Interviewer: The target is a MarR family transcriptional regulator from Gammaproteobacteria: MKTLNPRGKTLVELWLASERLSARIDHSLGAVHGIGYVEFMVLYQLASSPDQRMRRVDLASAIGRTASGVTRLLKPMEKIGLVERDVSERDARVSLVALTRTGRSRLDEALTTVNELGARLTNALGDSQLDSAAAALAILRD

The starting nanobody, numbered sequentially along its chain, is: QVQLQESGGGLVQAGGSLRLSCAASGSNFRNVEMGWYRQAPGKQREFVAISGVYITRYAGSVKGRFTISRDNAKNTVYLQMNSLEPEDTAVYYCNVRINGRSYWGQGTQVTVSA

The predicted pose of the binder on its target:
């Protein structure tokens, strides 16, 4: 009889926790700010990037999506002015996604909700547990 | 391309202070997350502190004793370490995250004697 070993079980638990937490965050962001969690992650990644812009391929990699998936995500965001298209100064063939002033403002508003959710959704964890989890996740997402 | 150089490590007595620096070069570092990790002999690398546009966070074991800061004009991040304890002995590594990719320095040794 074959069973999941501890490392395999950890990957299963990570998936279950991620799905459950993401759904709750997505619901709250949609209800309060009119953007979902993945839109929030796009804005957050751009704000944390040099000059608040990224290549589409880098953005796709950073949020765990395909290039086509990112393109579909970005179209409605562009229409409501949260992001815009840009080109690299070094190579005009390079397509960049840039954070707009409106997108930055929406991100700033959404951060309050995410911080409140973070406190509630992780309230059963101590500081040591949070530190250990952060270190482990930083390694796994490299 | 991206290069990180830590400095400021050394030997210090318990209760003392050190200030680590990490000079970054080879890219535009505006708005990027920069931080510090450490690794003691025989242990896994652990988080110490991070500074970004929307975040400043410390590991629980160093909160109140360590302060992260940065000088964006010099592309440099600092770690002020006060009230050092022997348990803080480790190699301290600078970390920068750009476009979803992590870059690491070679590390600087901090040794805290009893």
């Amino acid at each position: 009889m074959k069973t999941l070993n501890p490392r395999g079980k950890t990957l299963v638990e990570l998936w279950l926790a991620s799905e459950r937490l993401s759904a709750r965050i997505d619901h709250s962001l949609g209800a309060v700010h009119g953007i979902g969690y993945v839109e929030f992650m796009v804005l957050y990644q751009l704000a944390s990037s040099p000059d608040q812009r990224m290549r589409r391929v880098d953005l796709a990699s950073a949020i765990g999506r395909t290039a086509s998936g990112v393109t579909r995500l970005l179209k409605p965001m562009e229409k409501i002015g949260l992001v815009e298209r840009d080109v690299s100064e070094r190579d005009a063939r390079v397509s960049l996604v840039a954070l707009t002033r409106t997108g930055r403002s929406r991100l700033d508003e959404a951060l309050t909700t995410v911080n409140e959710l973070g406190a509630r959704l992780t309230n059963a964890l101590g500081d040591s547990q949070l530190d250990s989890a952060a270190a482990a996740l930083a390694i796994l997402r490299d | 391309q991206v290069q990180l150089q830590e400095s400021g490590g050394g030997l210090v007595q318990a209760g003392g202070s050190l200030r680590l620096s990490c000079a970054a070069s080879g890219s535009n570092f505006r708005n990027v997350e920069m931080g510090w990790y450490r690794q003691a002999p025989g242990k896994q690398r652990e988080f110490v502190a991070i500074s970004g546009v929307y975040i400043t966070r410390y590991a629980g074991s160093v909160k109140g004793r360590f302060t992260i800061s940065r000088d964006n004009a010099k592309n440099t991040v600092y770690l002020q370490m006060n009230s050092l304890e022997p348990e803080d002995t480790a190699v301290y590594y600078c970390n920068v995250r750009i476009n979803g990719r992590s870059y690491w320095g070679q590390g600087t040794q901090v040794t805290v004697s009893a």

Designer: All structures and outcomes here are computed predictions, and none has been confirmed by experiment.

Interviewer: The first round changes the binder's tyrosine 54 to arginine and arginine 97 to tryptophan. What do the old residues touch?

Designer: Tyr54, in CDR2, lies against the target's Tyr44, Ala47, Leu107 and Leu111, and hydrogen-bonds to Arg104 and Asp108. Arg97, in CDR3, forms a salt bridge with target Asp142 but sits near the like-charged Arg141. Predicted affinity falls sharply, and no reliable pose emerges. A charge may suit Tyr54's largely nonpolar site poorly, though either replacement could be responsible.

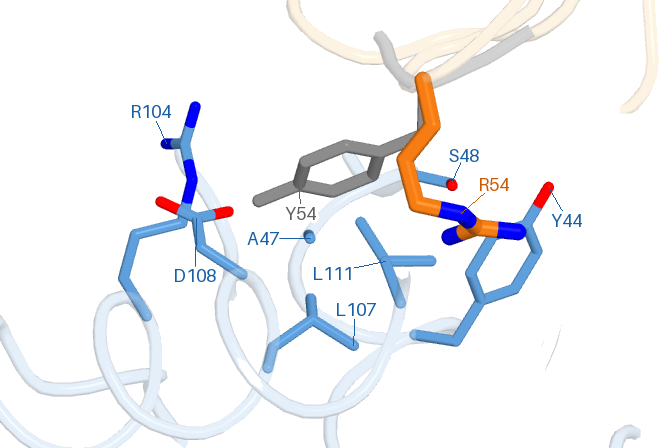
Tyrosine 54 to arginine, overlaid on the earlier pose near target Tyr44, Arg104 and Asp108, with the old side chain gray, the new orange and the target blue. Here and below, any dashes link polar atoms that lie close in one sampled model; some don't hold up in repeat predictions, and the text doesn't count them.

Interviewer: What about tyrosine 54 to valine with arginine 57 to isoleucine?

Designer: Arg57, also in CDR2, pairs with the target's Asp131. The variant underperforms in silico, and its placement is uncertain. Valine is much smaller than tyrosine, and isoleucine cannot form a salt bridge, so both may contribute.

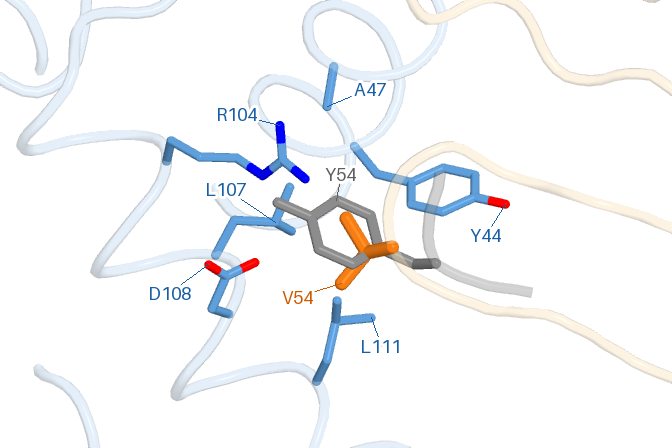
Tyrosine 54 to valine, with target Tyr44, Leu107 and Leu111.

Interviewer: And tyrosine 54 to leucine alone?

Designer: This isolates the ring resting on the target's helices. The design is far inferior by the score, with no trustworthy pose. Hydrophobicity alone seems insufficient: leucine lacks both the flat aromatic face and the hydroxyl.

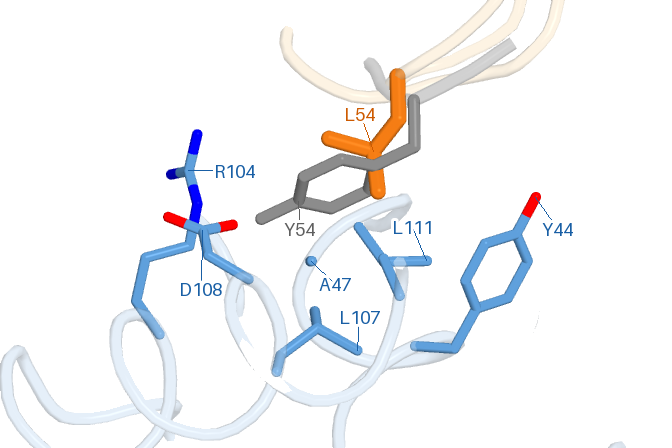
Tyrosine 54 to leucine, overlaid near target Tyr44, Arg104 and Asp108.

Interviewer: Next come asparagine 28 to aspartate and serine 102 to asparagine.

Designer: Asn28, in CDR1, touches target Pro50 and hydrogen-bonds to Asp51, while Ser102, in CDR3, bonds to Asp142. Predicted affinity rises greatly, making this the incumbent. Asn102 bonds to the target's Ala138 backbone, and the binder's Asn31, Phe47 and Trp104 gain contact with Ser48, Ala134 and Ala138, respectively. Asp28 keeps Pro50 but puts a negative charge beside Asp51. The broader packing may outweigh that repulsion, though neither replacement can be credited alone.

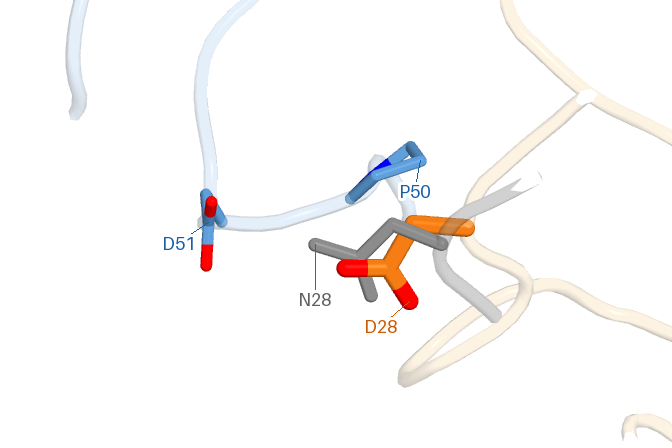
Asparagine 28 to aspartate, beside target Pro50 and Asp51.

Interviewer: How does tyrosine 54 to leucine fare on this incumbent?

Designer: Tyr54 still occupies the same site, bonding to target Arg104 and Asp108. Again the variant badly underperforms in silico and has no dependable pose. The added contacts elsewhere apparently cannot substitute for the tyrosine.

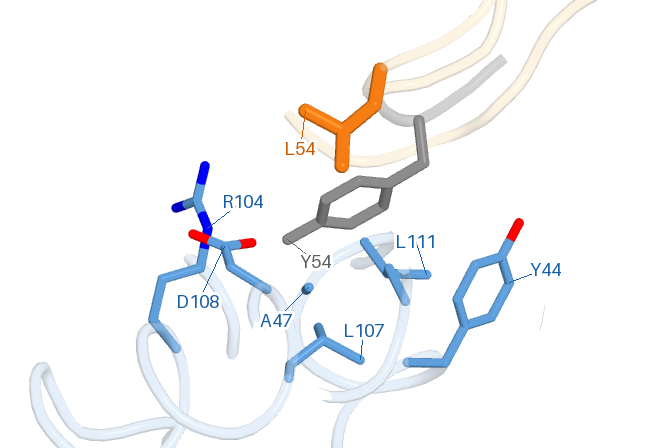
Tyrosine 54 to leucine, overlaid near target Ala47, Leu107 and Leu111.

Interviewer: Then serine 27 to leucine and aspartate 28 to phenylalanine?

Designer: In CDR1, Ser27 has no lasting target contact, and Asp28 lies by the target's Pro50 and Asp51. Predicted affinity falls steeply, leaving the binding mode unresolved. Two bulky hydrophobic groups may fit this polar edge poorly, even with the repulsion gone.

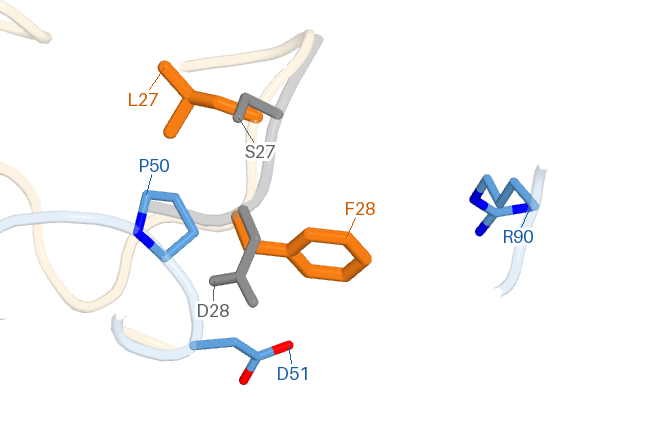
Serine 27 to leucine and aspartate 28 to phenylalanine, overlaid near target Pro50, Asp51 and Arg90.

Interviewer: Take arginine 57 to isoleucine with asparagine 99 to glycine.

Designer: Arg57 holds the bridge to target Asp131, and Asn99, in CDR3, rests on Met54 and Asp58. By the score, the pair is much inferior, and no convincing pose forms. Losing the charge, the packing or both could explain it.

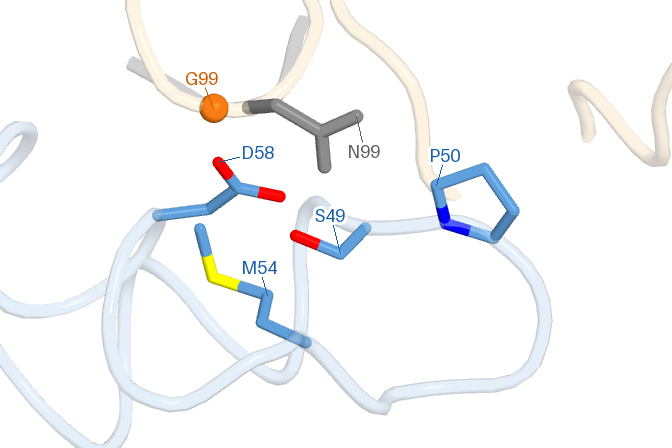
Asparagine 99 to glycine, near target Met54 and Asp58.

Interviewer: What happens with aspartate 28 to glycine?

Designer: Asp28 contacts target Pro50 while facing the like charge of Asp51. The variant outperforms the incumbent in silico and succeeds it. Gly28 only grazes Pro50, and the binder's Arg30 loses its salt bridge to Asp51. However, binder Asn31 gains a bond to the Pro50 backbone, and binder Glu33 now packs against Tyr44. Relieving the repulsion without adding bulk probably lets CDR1 settle better.

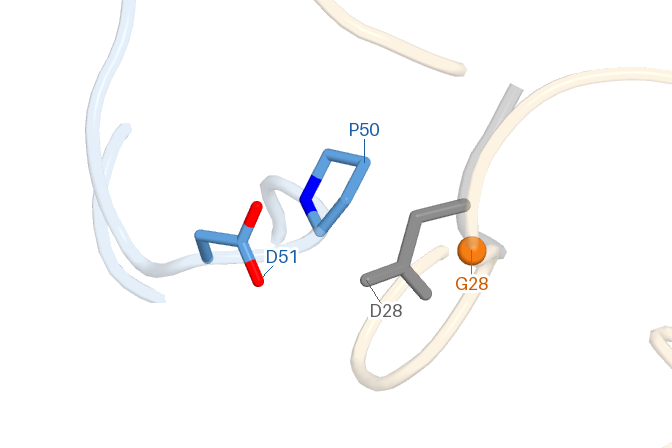
Aspartate 28 to glycine, beside target Pro50 and Asp51.

Interviewer: Now arginine 30 to glycine and valine 53 to proline?

Designer: Both contacts are light: Arg30 in CDR1 brushes target Ser49 and Pro50, and Val53 in CDR2 brushes Ala47 and Arg104. Predicted affinity falls heavily, with no settled pose. Those contacts don't explain it, but glycine could loosen CDR1, and proline could distort the backbone next to binder Tyr54.

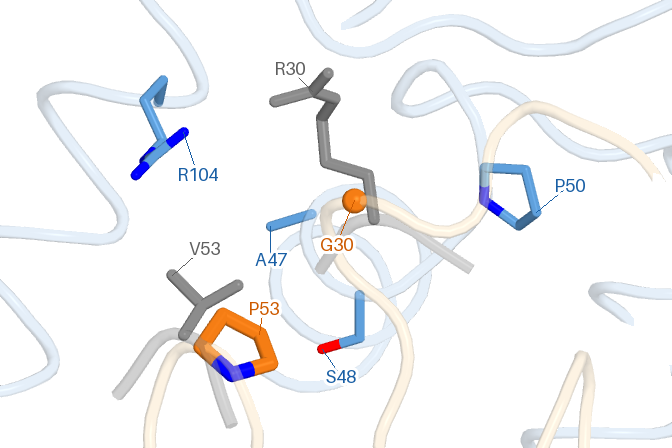
Arginine 30 to glycine and valine 53 to proline, near target Ala47, Pro50 and Arg104.

Interviewer: How about arginine 57 to lysine and asparagine 99 to isoleucine?

Designer: Arg57 now bonds to the target's Leu130 backbone as well as Asp131, and Asn99 touches Met54. This combination underperforms by a wide margin in silico and cannot be placed reliably. Lysine keeps the charge but may not reach both partners as arginine's forked end does. Branched isoleucine could equally be at fault.

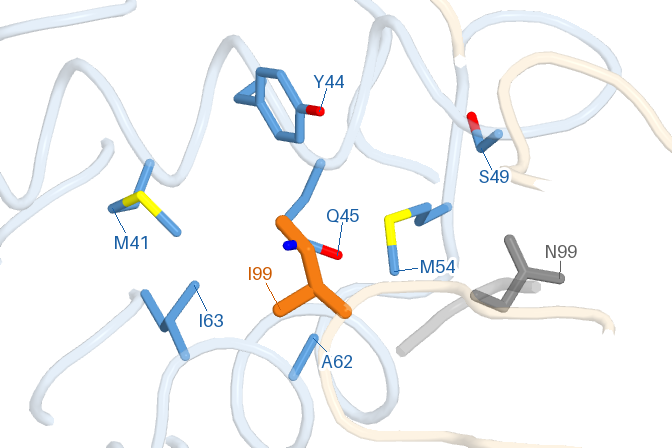
Asparagine 99 to isoleucine, overlaid near target Gln45, Met54 and Ala62.

Interviewer: And glutamate 33 to leucine with arginine 97 to tryptophan?

Designer: Glu33, in CDR1, packs against and hydrogen-bonds to target Tyr44, while Arg97 lies against Arg141. The result is far inferior by the score, without a credible pose. Leucine's side chain cannot make that bond, and tryptophan may be too bulky, but their effects aren't separable.

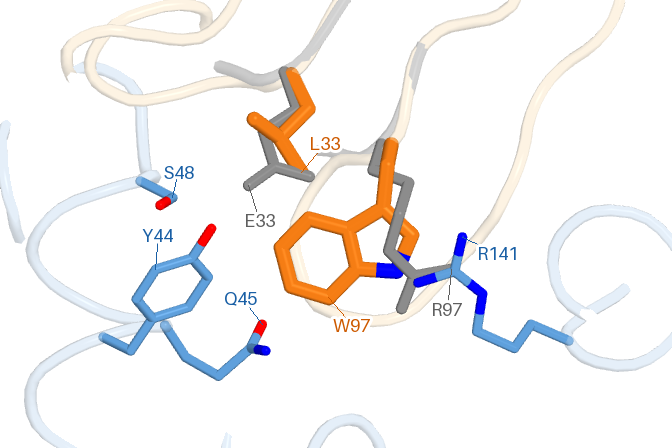
Glutamate 33 to leucine and arginine 97 to tryptophan, overlaid near target Tyr44 and Arg141.

Interviewer: Consider arginine 97 to glutamine with asparagine 102 to serine.

Designer: Arg97 still faces the positive target Arg141, and Asn102 bonds to Asp142 and the Ala138 backbone. Predicted affinity rises, and both replacements enter the incumbent. Gln97 hydrogen-bonds to Arg141. The restored Ser102 keeps the Ala138 bond and pairs its backbone with that of Arg141. Binder Phe47 loses contact with Ala135, and binder Ile98 with Pro50. Trading repulsion for a hydrogen bond plausibly helps, though serine may share the credit.

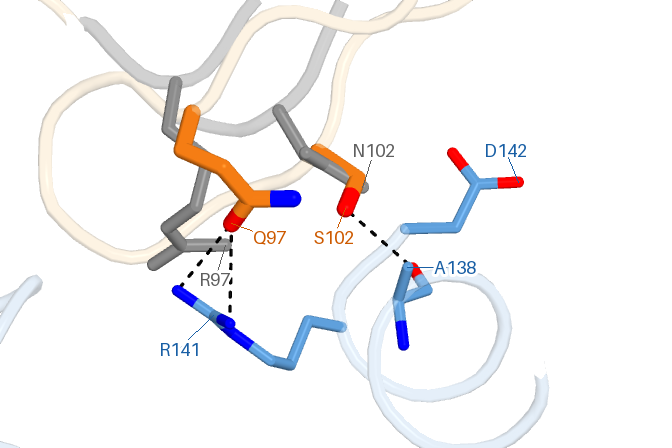
Arginine 97 to glutamine and asparagine 102 to serine, with target Ala138, Arg141 and Asp142.

Interviewer: What of valine 32 to leucine and serine 102 to lysine?

Designer: Val32, in CDR1, sits on target Pro50, and Ser102 bonds to the backbone at Ala138 and Arg141. In silico the variant underperforms severely, and its pose is doubtful. Leucine may crowd Pro50, or lysine may bring unwelcome length and charge near Arg141.

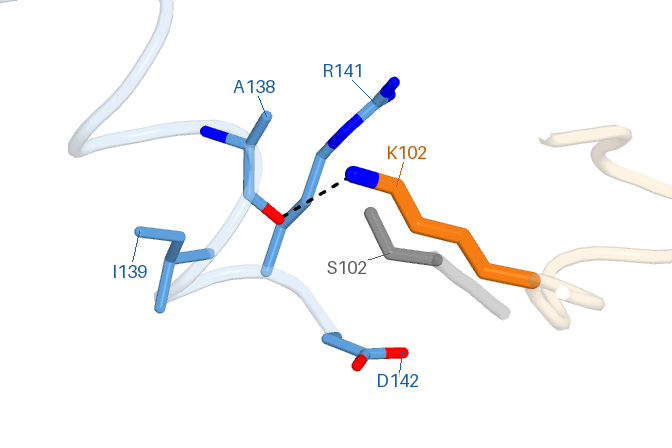
Serine 102 to lysine, near target Ala138, Arg141 and Asp142.

Interviewer: And valine 32 to leucine with alanine 59 to histidine?

Designer: Val32 has its Pro50 contact, while Ala59, in CDR2, just reaches target Asp131. Predicted affinity falls a long way. His59 packs against Asp131, but Leu32 leaves Pro50 and only skims Ser48. The binder also loses Glu33's packing on Tyr44, Phe47's on Ala134 and Tyr54's bond to Asp108. Extra bulk at either position may push the binder out of register.

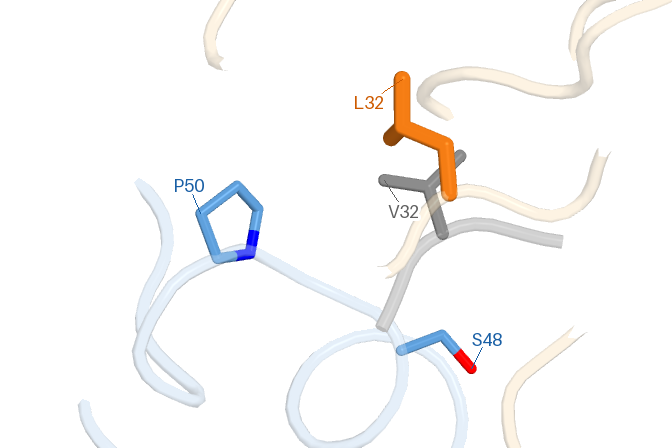
Valine 32 to leucine, near target Ser48 and Pro50.

Interviewer: What about valine 32 to serine by itself?

Designer: Only the side chain resting on target Pro50 changes. The design is greatly inferior by the score and finds no reliable pose. Small, polar serine probably cannot cover the proline ring as valine does.

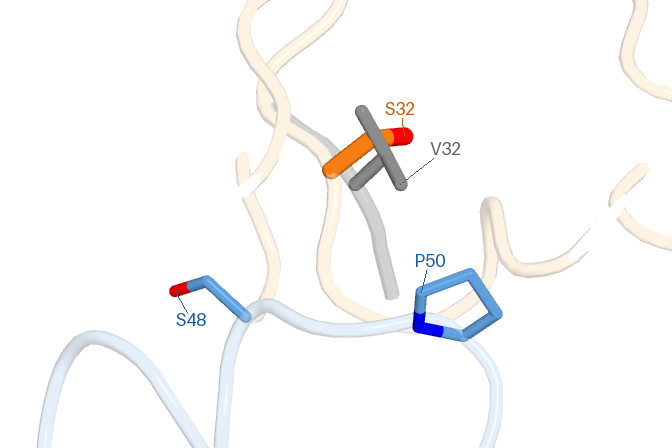
Valine 32 to serine, overlaid near target Ser48 and Pro50.

Interviewer: Which design comes out best overall?

Designer: The one carrying asparagine 28 to glycine and arginine 97 to glutamine, with position 102 back at serine. It far outperforms the start in silico, with a confidently predicted interface: QVQLQESGGGLVQAGGSLRLSCAASGSGFRNVEMGWYRQAPGKQREFVAISGVYITRYAGSVKGRFTISRDNAKNTVYLQMNSLEPEDTAVYYCNVQINGRSYWGQGTQVTVSA

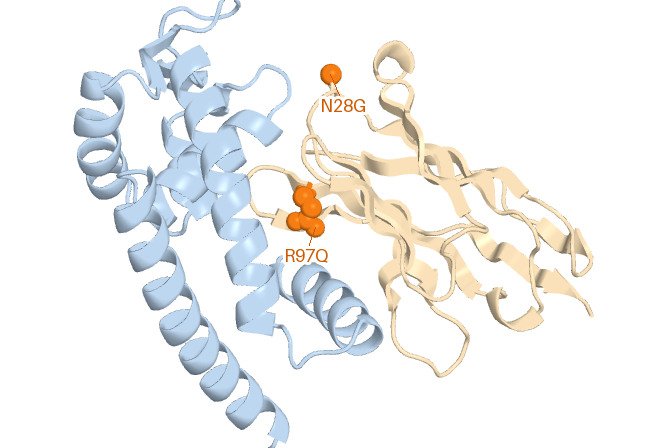
The final complex, with the target pale blue, the binder pale orange and side chains differing from the start as orange spheres.

Interviewer: So what does this target want from a binder?

Designer: The predictions favor tyrosine at binder position 54, packing among target Tyr44, Ala47, Leu107 and Leu111 and bonding to Asp108, and a compact valine at 32 against Pro50. Single replacements support both. At 28 they prefer glycine to an acid beside Asp51.

On the weaker evidence of paired replacements, they favor Arg57 for target Asp131, Glu33 for Tyr44, Asn99 for Met54, and neutral, polar Gln97 and Ser102 around Arg141. The framework's Tyr37, Phe47 and Trp104 add aromatic packing along the target helix from Asp131 to Ile139.

The predictions argue against like charges facing Asp51 or Arg141, added bulk in CDR1, and swapping hydrogen-bonding side chains for purely hydrophobic ones.